Swapping side chains on a nanobody against a DinB-like protein

The target was a DinB-like domain-containing protein from Acidobacteriota.

Target sequence: MSEIEFVVDQLKCAFDGGAWHGPALMEILDGVDAKTAAARPISGAHSIWELVLHVTAWEQAIRTRTVERRALQLSDEQNFPRATDVSEGAWRQALETLRQGHEKLIATVSGLIESQLGEQVPGKPYDIRFMLMGAAQHAAYHGGQIALLKKKSNESPGKTHRLSADCLLLRYS

Starting nanobody, numbered sequentially along the chain: EVQLVESGGGVVQPGGSLRLSCVASRIIVGTTIMAWYRQTPGNQRDWLATILDSGFTDYADSVKGRFTVSRDNAKNTVYLQMNSLRPEDTALYYCRDSLKDYWGQGTLVTVSS

The predicted pose of the binder on its target:
Amino acid sequence: MSEIEFVVDQLKCAFDGGAWHGPALMEILDGVDAKTAAARPISGAHSIWELVLHVTAWEQAIRTRTVERRALQLSDEQNFPRATDVSEGAWRQALETLRQGHEKLIATVSGLIESQLGEQVPGKPYDIRFMLMGAAQHAAYHGGQIALLKKKSNESPGKTHRLSADCLLLRYS
Amino acid sequence: EVQLVESGGGVVQPGGSLRLSCVASRIIVGTTIMAWYRQTPGNQRDWLATILDSGFTDYADSVKGRFTVSRDNAKNTVYLQMNSLRPEDTALYYCRDSLKDYWGQGTLVTVSS
Repeated sequence: MSEIEFVVDQLKCAFDGGAWHGPALMEILDGVDAKTAAARPISGAHSIWELVLHVTAWEQAIRTRTVERRALQLSDEQNFPRATDVSEGAWRQALETLRQGHEKLIATVSGLIESQLGEQVPGKPYDIRFMLMGAAQHAAYHGGQIALLKKKSNESPGKTHRLSADCLLLRYS
Repeated sequence: EVQLVESGGGVVQPGGSLRLSCVASRIIVGTTIMAWYRQTPGNQRDWLATILDSGFTDYADSVKGRFTVSRDNAKNTVYLQMNSLRPEDTALYYCRDSLKDYWGQGTLVTVSS
């Protein structure tokens, strides 16, 4: 297995499934509707929708850095874009954009040669290898946040009696 | 063979405007990452602007607010609109398919009084 194949496998595992740690990003997003995605169930935290746009923006930025080998920095607005249309159609489009952007990143990384992985990312203290492995870690990191937001959105006052025991048992299955 | 053909260069006074065109053949500009670079004698090519297949655009600080990259997929053409031109913008301008690393032959822009 080449190092390129290894990096591609790690990106796919974090995004689509088969990850050692647990559910991949798209598995965690399964069943999330627009209302749940737009909600802010945790004070001071981003919504699921904002995290999806954020991961989309960073996969695009990482792809651009990999291809053009130039300094690229996202503005605050680019880093966490706002969702102005919160319809179910807009949410489905946001998920499709995330999926398509990931497919393009995978295709780009698959076309690299191994010597390119050691090239410095301009303006950063790391190489392309470190950044691409970081992309897989980034998907897992935000997947964890999304999983917690899903769980919080499903809580209701009438369910507090069940929560601690039943939730722990379900997570082991 | 892939060909990228730049045009629209010329001589212009400071403060003037030019629009460069890059017509592509045997690639589809809307499916790749297209960029503009420029080069002065004895120097490396400097990145100026990029338009991604998604439509996202990015600019070097030296040209932000003065230059605009755009794409017409029906004509398979990428443009660079250059406004408020300065003498330091004098260079040979190239378009590039960044994903496949194809370059055009360049078009000369001269900004002088």

All structures and changes in binding described here were computed, and none was measured at the bench.

Step 1. Scoring of D53L against the target placed it far below the starting design, which served as the first reference. Asp53, in the nanobody's CDR2, had formed salt bridges with the target's helical residues Arg63 and Lys104, and had also rested against the lysine. With leucine there, the model could not place the nanobody with confidence. Leucine is close to aspartate in shape but has no charge, so the likely problem was leaving those positive side chains without their negative partner. Asp53 stayed.

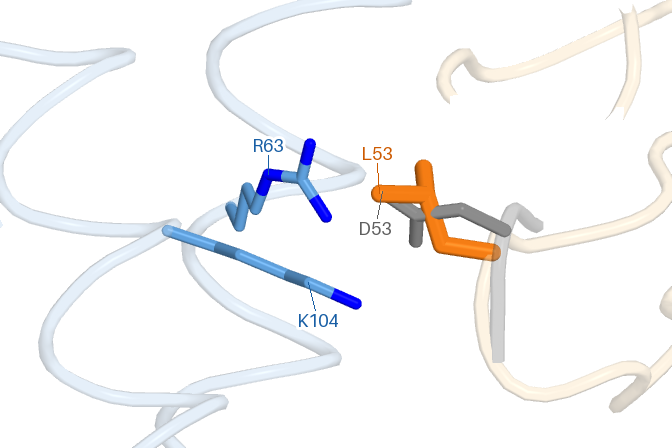
D53L overlaid on the earlier design's pose, with the old side chain in gray, the new one in orange and the target's Arg63 and Lys104 in blue. Each close-up shows one of several predicted models, with close polar atoms joined by dashes; some don't hold up in repeat predictions, and the text doesn't count them.

Step 2. Per the model, binding after T50S moved sharply upward from the reference. The nanobody's Thr50, in CDR2, had hydrogen bonded to Glu68 in a target loop and packed against it. Serine, which is threonine minus a methyl group, kept the hydrogen bond and gave up the packing. No new contact appeared, so the contacts did not explain a gain this large. The Ser50 design became the reference.

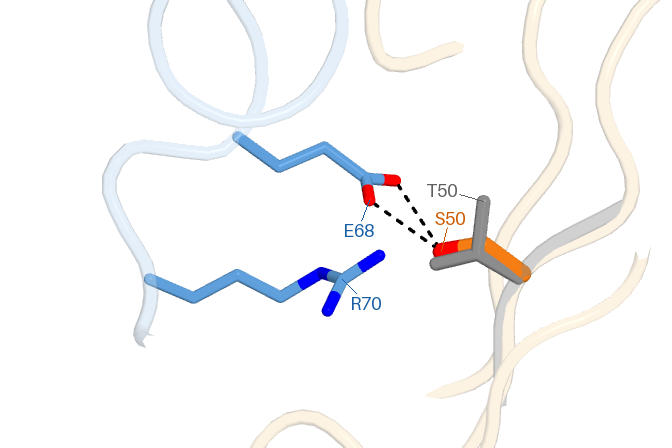
T50S beside the target's Glu68 and Arg70.

Step 3. For predicted binding, S98Y was very harmful. Ser98, in the nanobody's CDR3, had sat against the target's Glu68 and hydrogen bonded to it, whereas the tyrosine variant had no reliable docked position. Both side chains carry a hydroxyl, but tyrosine holds it at the far end of a large ring. That ring probably could not fit where serine had tucked in. The swap was dropped.

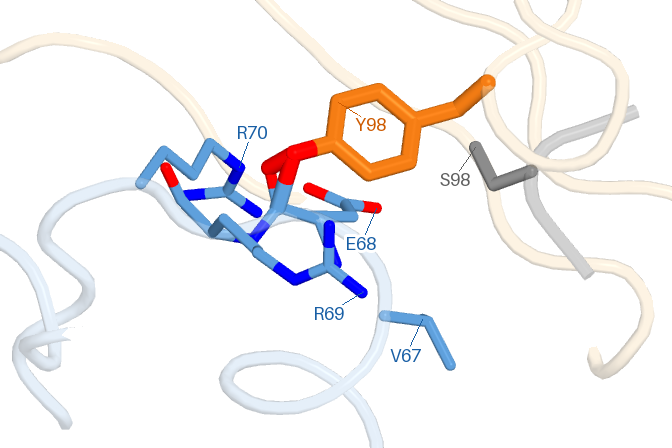
S98Y with the target's Val67, Glu68, Arg69 and Arg70.

Step 4. The model flagged S50E and L99E, made together, as probably tighter than the reference. In CDR3, the nanobody's Leu99 had simply packed against Val67 on a target helix. Glu99 kept that contact, formed a salt bridge with the target's Arg63, and both leaned on and hydrogen bonded to its Thr108. This made chemical sense, since glutamate has a short carbon stem that can lie on a nonpolar surface and a charged tip that can reach polar neighbors. In CDR2, Glu50 traded serine's hydrogen bond to the target's Glu68 for a salt bridge with Arg70, at the price of bringing its own negative charge close to Glu68.

The rest of the interface shifted too. The nanobody's framework residue Tyr37 now packed against the target's Glu68 and hydrogen bonded to it and to the backbone of Arg69. Meanwhile, the nanobody's Ser54 lost its hydrogen bond to the target's Gln60, and its Ser98 stopped packing on Glu68. This step alone could not divide the credit between the swaps. Both were carried forward in the new reference.

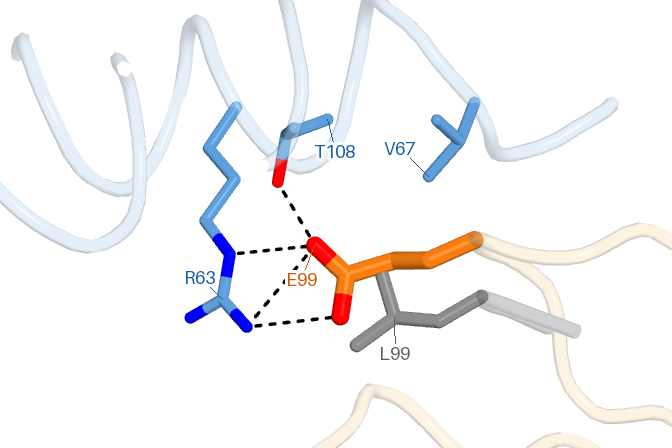
L99E among the target's Arg63, Val67 and Thr108.

Step 5. D58H with D101Y gave a much worse predicted binder. The nanobody's Asp58, in CDR2, had formed a salt bridge with the target's Arg70, and its Asp101, in CDR3, had done the same with Arg69. After the swaps, the model found no convincing arrangement of the complex. Replacing both acids with rings removed negative charge from beside a positively charged loop and added bulk. Either swap, or both, could have been responsible, and neither was kept.

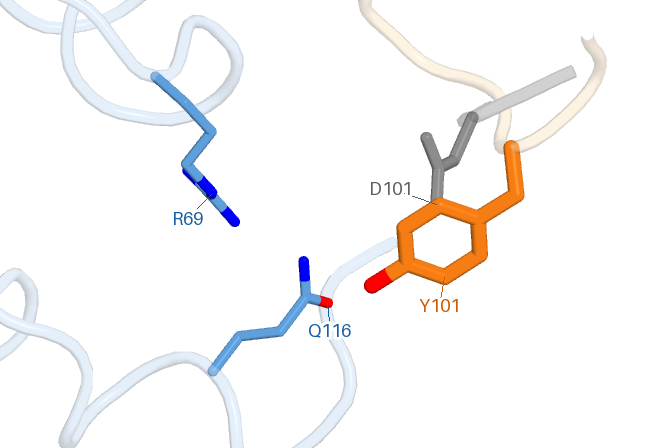
D101Y with the target's Arg69 and Gln116.

Step 6. T32S together with D58I greatly weakened predicted binding. The nanobody's Thr32, in CDR1, had only grazed the target's Arg63, while its Asp58 had been paired with Arg70. The variant could not be docked with any certainty. Isoleucine offers an arginine no charge to pair with, which made D58I the more natural suspect, but the swaps were not tested separately. The reference stood.

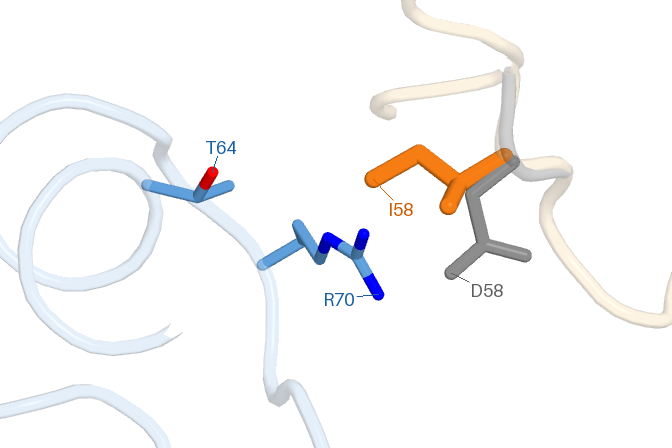
D58I, superimposed on the earlier design's pose, near the target's Thr64 and Arg70.

Step 7. Scoring of T31Q with E99L placed the pair below the reference. In the nanobody's CDR1, Thr31 had brushed the target's Arg63, and Gln31 made no consistent contact at all. In CDR3, the restored Leu99 packed against the target's Val67 and Thr108, but could form neither glutamate's salt bridge to Arg63 nor its hydrogen bond to Thr108. Those polar losses looked like the larger change, although this step could not rule out a cost from Gln31. Both swaps were discarded.

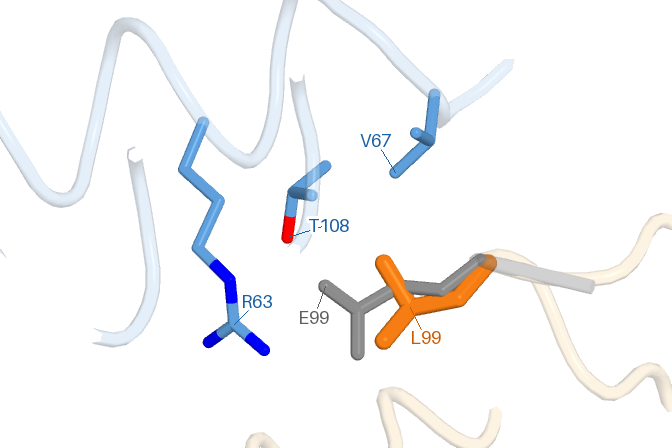
E99L next to the target's Arg63, Val67 and Thr108.

Step 8. Per the model, binding after D53P fell a long way. The nanobody's Asp53 had linked the target's Arg63 and Lys104, and with proline the binding mode became uncertain. Proline restricts the backbone and might have distorted CDR2. However, leucine had fared similarly without that restriction, so the missing negative charge was the simpler explanation. Asp53 was retained.

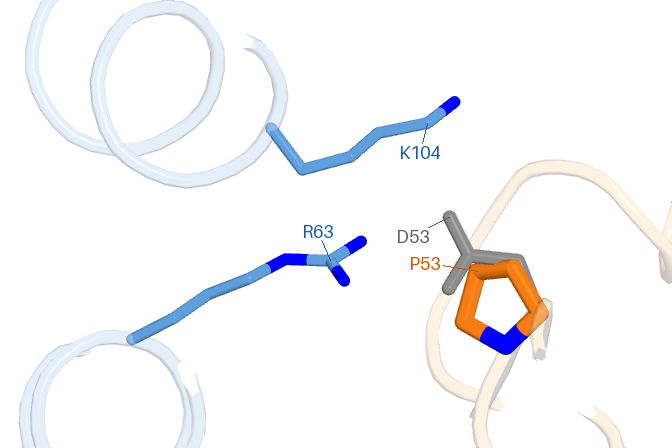
D53P laid over the earlier design's pose, with the target's Arg63 and Lys104.

Step 9. For predicted binding, D58E made essentially no difference. The nanobody's Asp58 had formed a salt bridge with the target's Arg70, while the longer Glu58 made only glancing contact with it. That particular bridge therefore seemed dispensable, at least while an acid remained nearby. Glutamate may have preserved a general attraction to the positive loop, which histidine and isoleucine would not have supplied. With nothing gained, the reference kept Asp58.

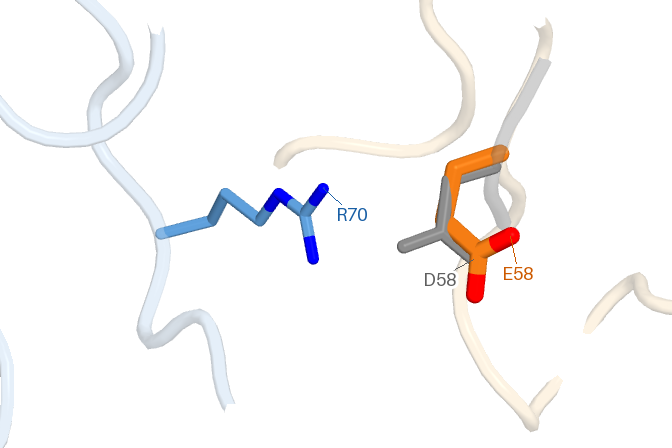
D58E facing the target's Arg70.

Step 10. The model flagged D53N as probably far looser than the reference. In place of a complex with the nanobody's Asp53 bridging the target's Arg63 and Lys104, it returned no trustworthy pose. Asparagine was an informative comparison because it has nearly the same size and shape as aspartate and can still hydrogen bond, but is neutral. The result strongly suggested that this site needed the charge itself. The swap was set aside.

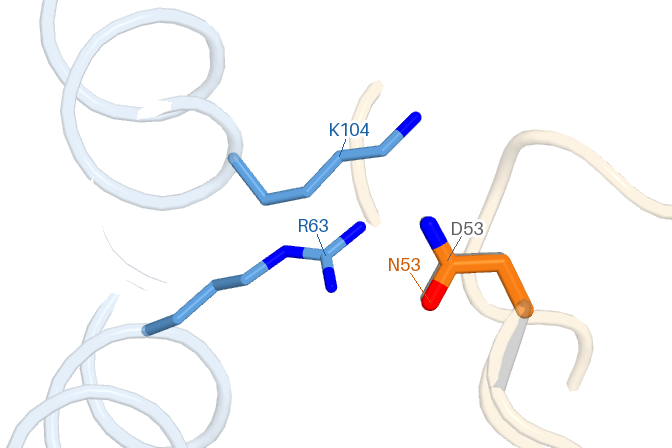
D53N placed on the earlier design's pose, alongside the target's Arg63 and Lys104.

Step 11. D53E made a worse predicted binder. The nanobody's Glu53 kept the salt bridge to the target's Arg63 and still lay against Lys104, but no longer formed a salt bridge with the lysine. Around the target's Glu68, the nanobody's Ser98 regained its packing and Tyr37 lost its own. The penalty was milder than for any neutral replacement at this position. Charge apparently kept the complex together, while aspartate's shorter reach positioned that charge to serve both partners. Asp53 remained in place.

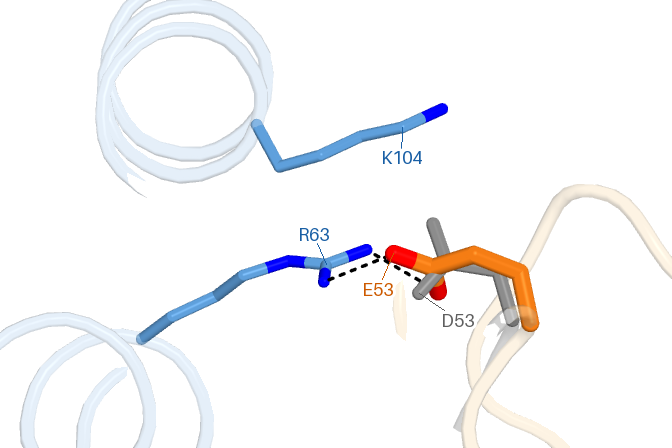
D53E with the target's Arg63 and Lys104.

Step 12. I33F severely weakened binding in the prediction. Ile33, in the nanobody's CDR1, had packed against the target's Arg63, and with phenylalanine the model no longer settled on a dependable complex. Both residues are nonpolar, so shape was the likely issue. A broad, rigid ring may have crowded an arginine that also had to reach the nanobody's Asp53 and Glu99. Ile33 was kept.

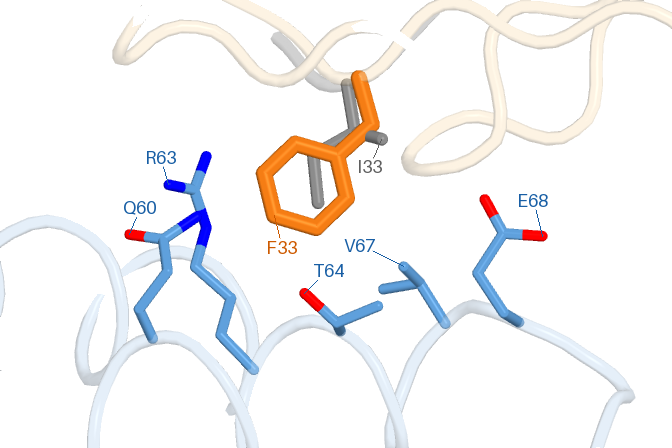
I33F near the target's Gln60, Arg63, Thr64, Val67 and Glu68.

Step 13. Scoring of E99L on its own placed it below the reference. As in step 7, the nanobody's Leu99 packed on the target's Val67 and Thr108 but lacked the salt bridge to Arg63 and the hydrogen bond to Thr108. With no other swap involved, this showed that the model preferred glutamate here, presumably for those polar contacts. It also supported a role for L99E in the gain at step 4, while leaving the share of S50E unknown. Glu99 stayed.

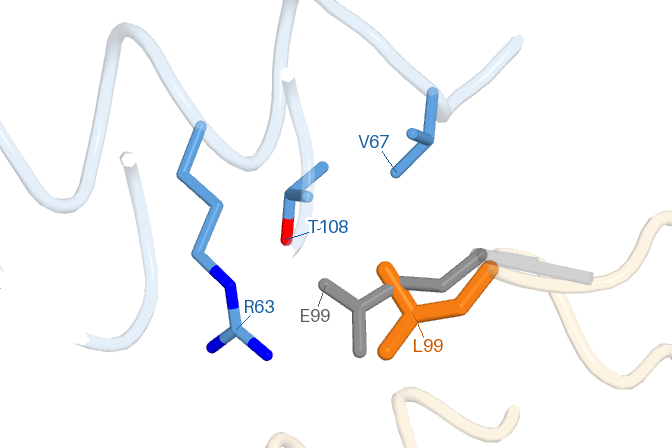
E99L beside the target's Arg63, Val67 and Thr108.

Step 14. Per the model, binding after D101S moved downward. The nanobody's Asp101 had formed a salt bridge with the target's Arg69, which the short, neutral Ser101 scarcely reached. The complex still held together in the prediction, so this charge pair appeared helpful but less critical than those made by Asp53. The reference was unchanged.

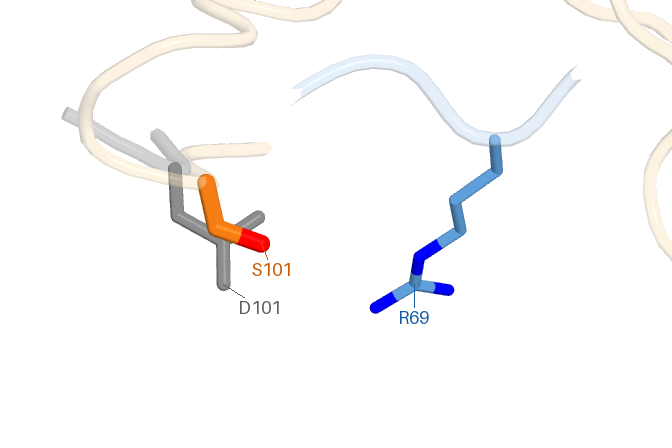
D101S opposite the target's Arg69.

Step 15. For predicted binding, R96Y was highly damaging. Arg96, in the nanobody's CDR3, had formed a salt bridge with the target's Glu68 and a hydrogen bond to the backbone of Val67, despite lying near the like-charged Arg69. The tyrosine variant could not be positioned confidently. Tyrosine has neither arginine's positive charge nor its flexible reach, and the interactions lost evidently mattered more than any repulsion relieved. Arg96 was retained.

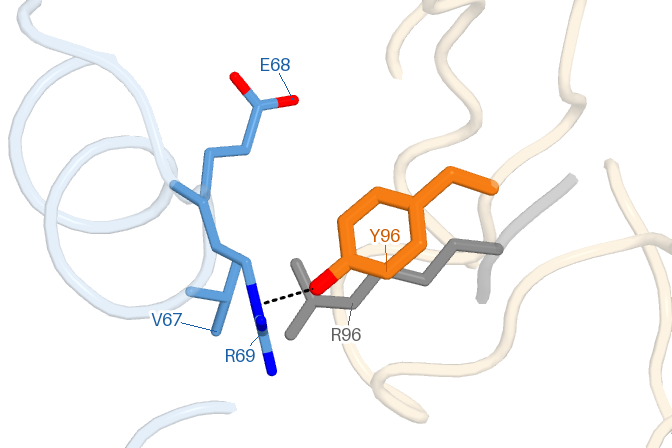
R96Y with the target's Val67, Glu68 and Arg69.

Step 16. The model flagged E50Q with F56H, both in CDR2, as probably much looser than the reference. The nanobody's Gln50 removed the like-charge pairing with the target's Glu68, but reduced the salt bridge with Arg70 to a hydrogen bond. Its Phe56 had lightly touched the target's Gln60 and Gln78, and His56 grazed only Gln60. In the framework, Tyr37 lost its packing against the target's Glu68 and Arg69, and Trp47 lost its packing against Glu68. A looser fit around that loop could explain the drop, though it could not be assigned to either swap alone. Neither was adopted.

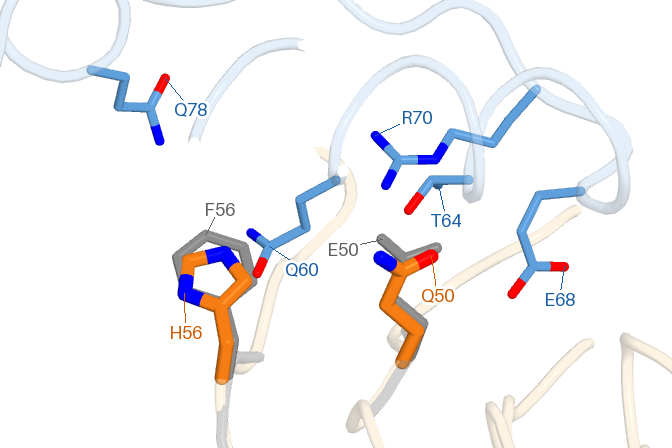
E50Q and F56H with the target's Gln60, Thr64, Glu68, Arg70 and Gln78.

The best design overall was the one from step 4, which differed from the start by T50E and L99E. It was predicted to bind far better than the starting nanobody, and its interface was modelled with confidence.

Final sequence: EVQLVESGGGVVQPGGSLRLSCVASRIIVGTTIMAWYRQTPGNQRDWLAEILDSGFTDYADSVKGRFTVSRDNAKNTVYLQMNSLRPEDTALYYCRDSEKDYWGQGTLVTVSS

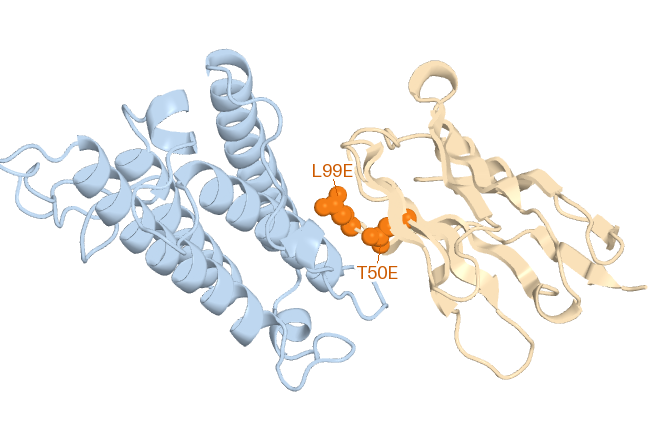
The whole final complex, with the target in pale blue, the nanobody in pale orange and the side chains that differ from the start as orange spheres.

Taken together, the predictions favored a binder that matched this target's charges with side chains of the right length. On the helical surface, the target's Arg63 and Lys104 called for an aspartate at nanobody position 53, with glutamate a weaker substitute. Glutamate at nanobody position 99 was preferred over leucine, reaching the target's Arg63 and Thr108 while still covering Val67. The nanobody's Ile33 and Leu52 supplied nonpolar packing against the target's Arg63 and Gln60, respectively.

At the target's loop, Glu68 was best served by the nanobody's positive Arg96 and small Ser98, with framework residues Tyr37 and Trp47 packed alongside. The target's Arg69 favored an aspartate at nanobody position 101. Its Arg70 was met by acids at nanobody positions 50 and 58. Either aspartate or glutamate served at 58, and the case for glutamate at 50 was less certain, since it was never tested alone and serine had also done well. The changes the predictions most clearly argued against were neutralizing the nanobody's Asp53, Glu99 or Asp101, and putting large aromatic rings at its positions 33, 96 or 98.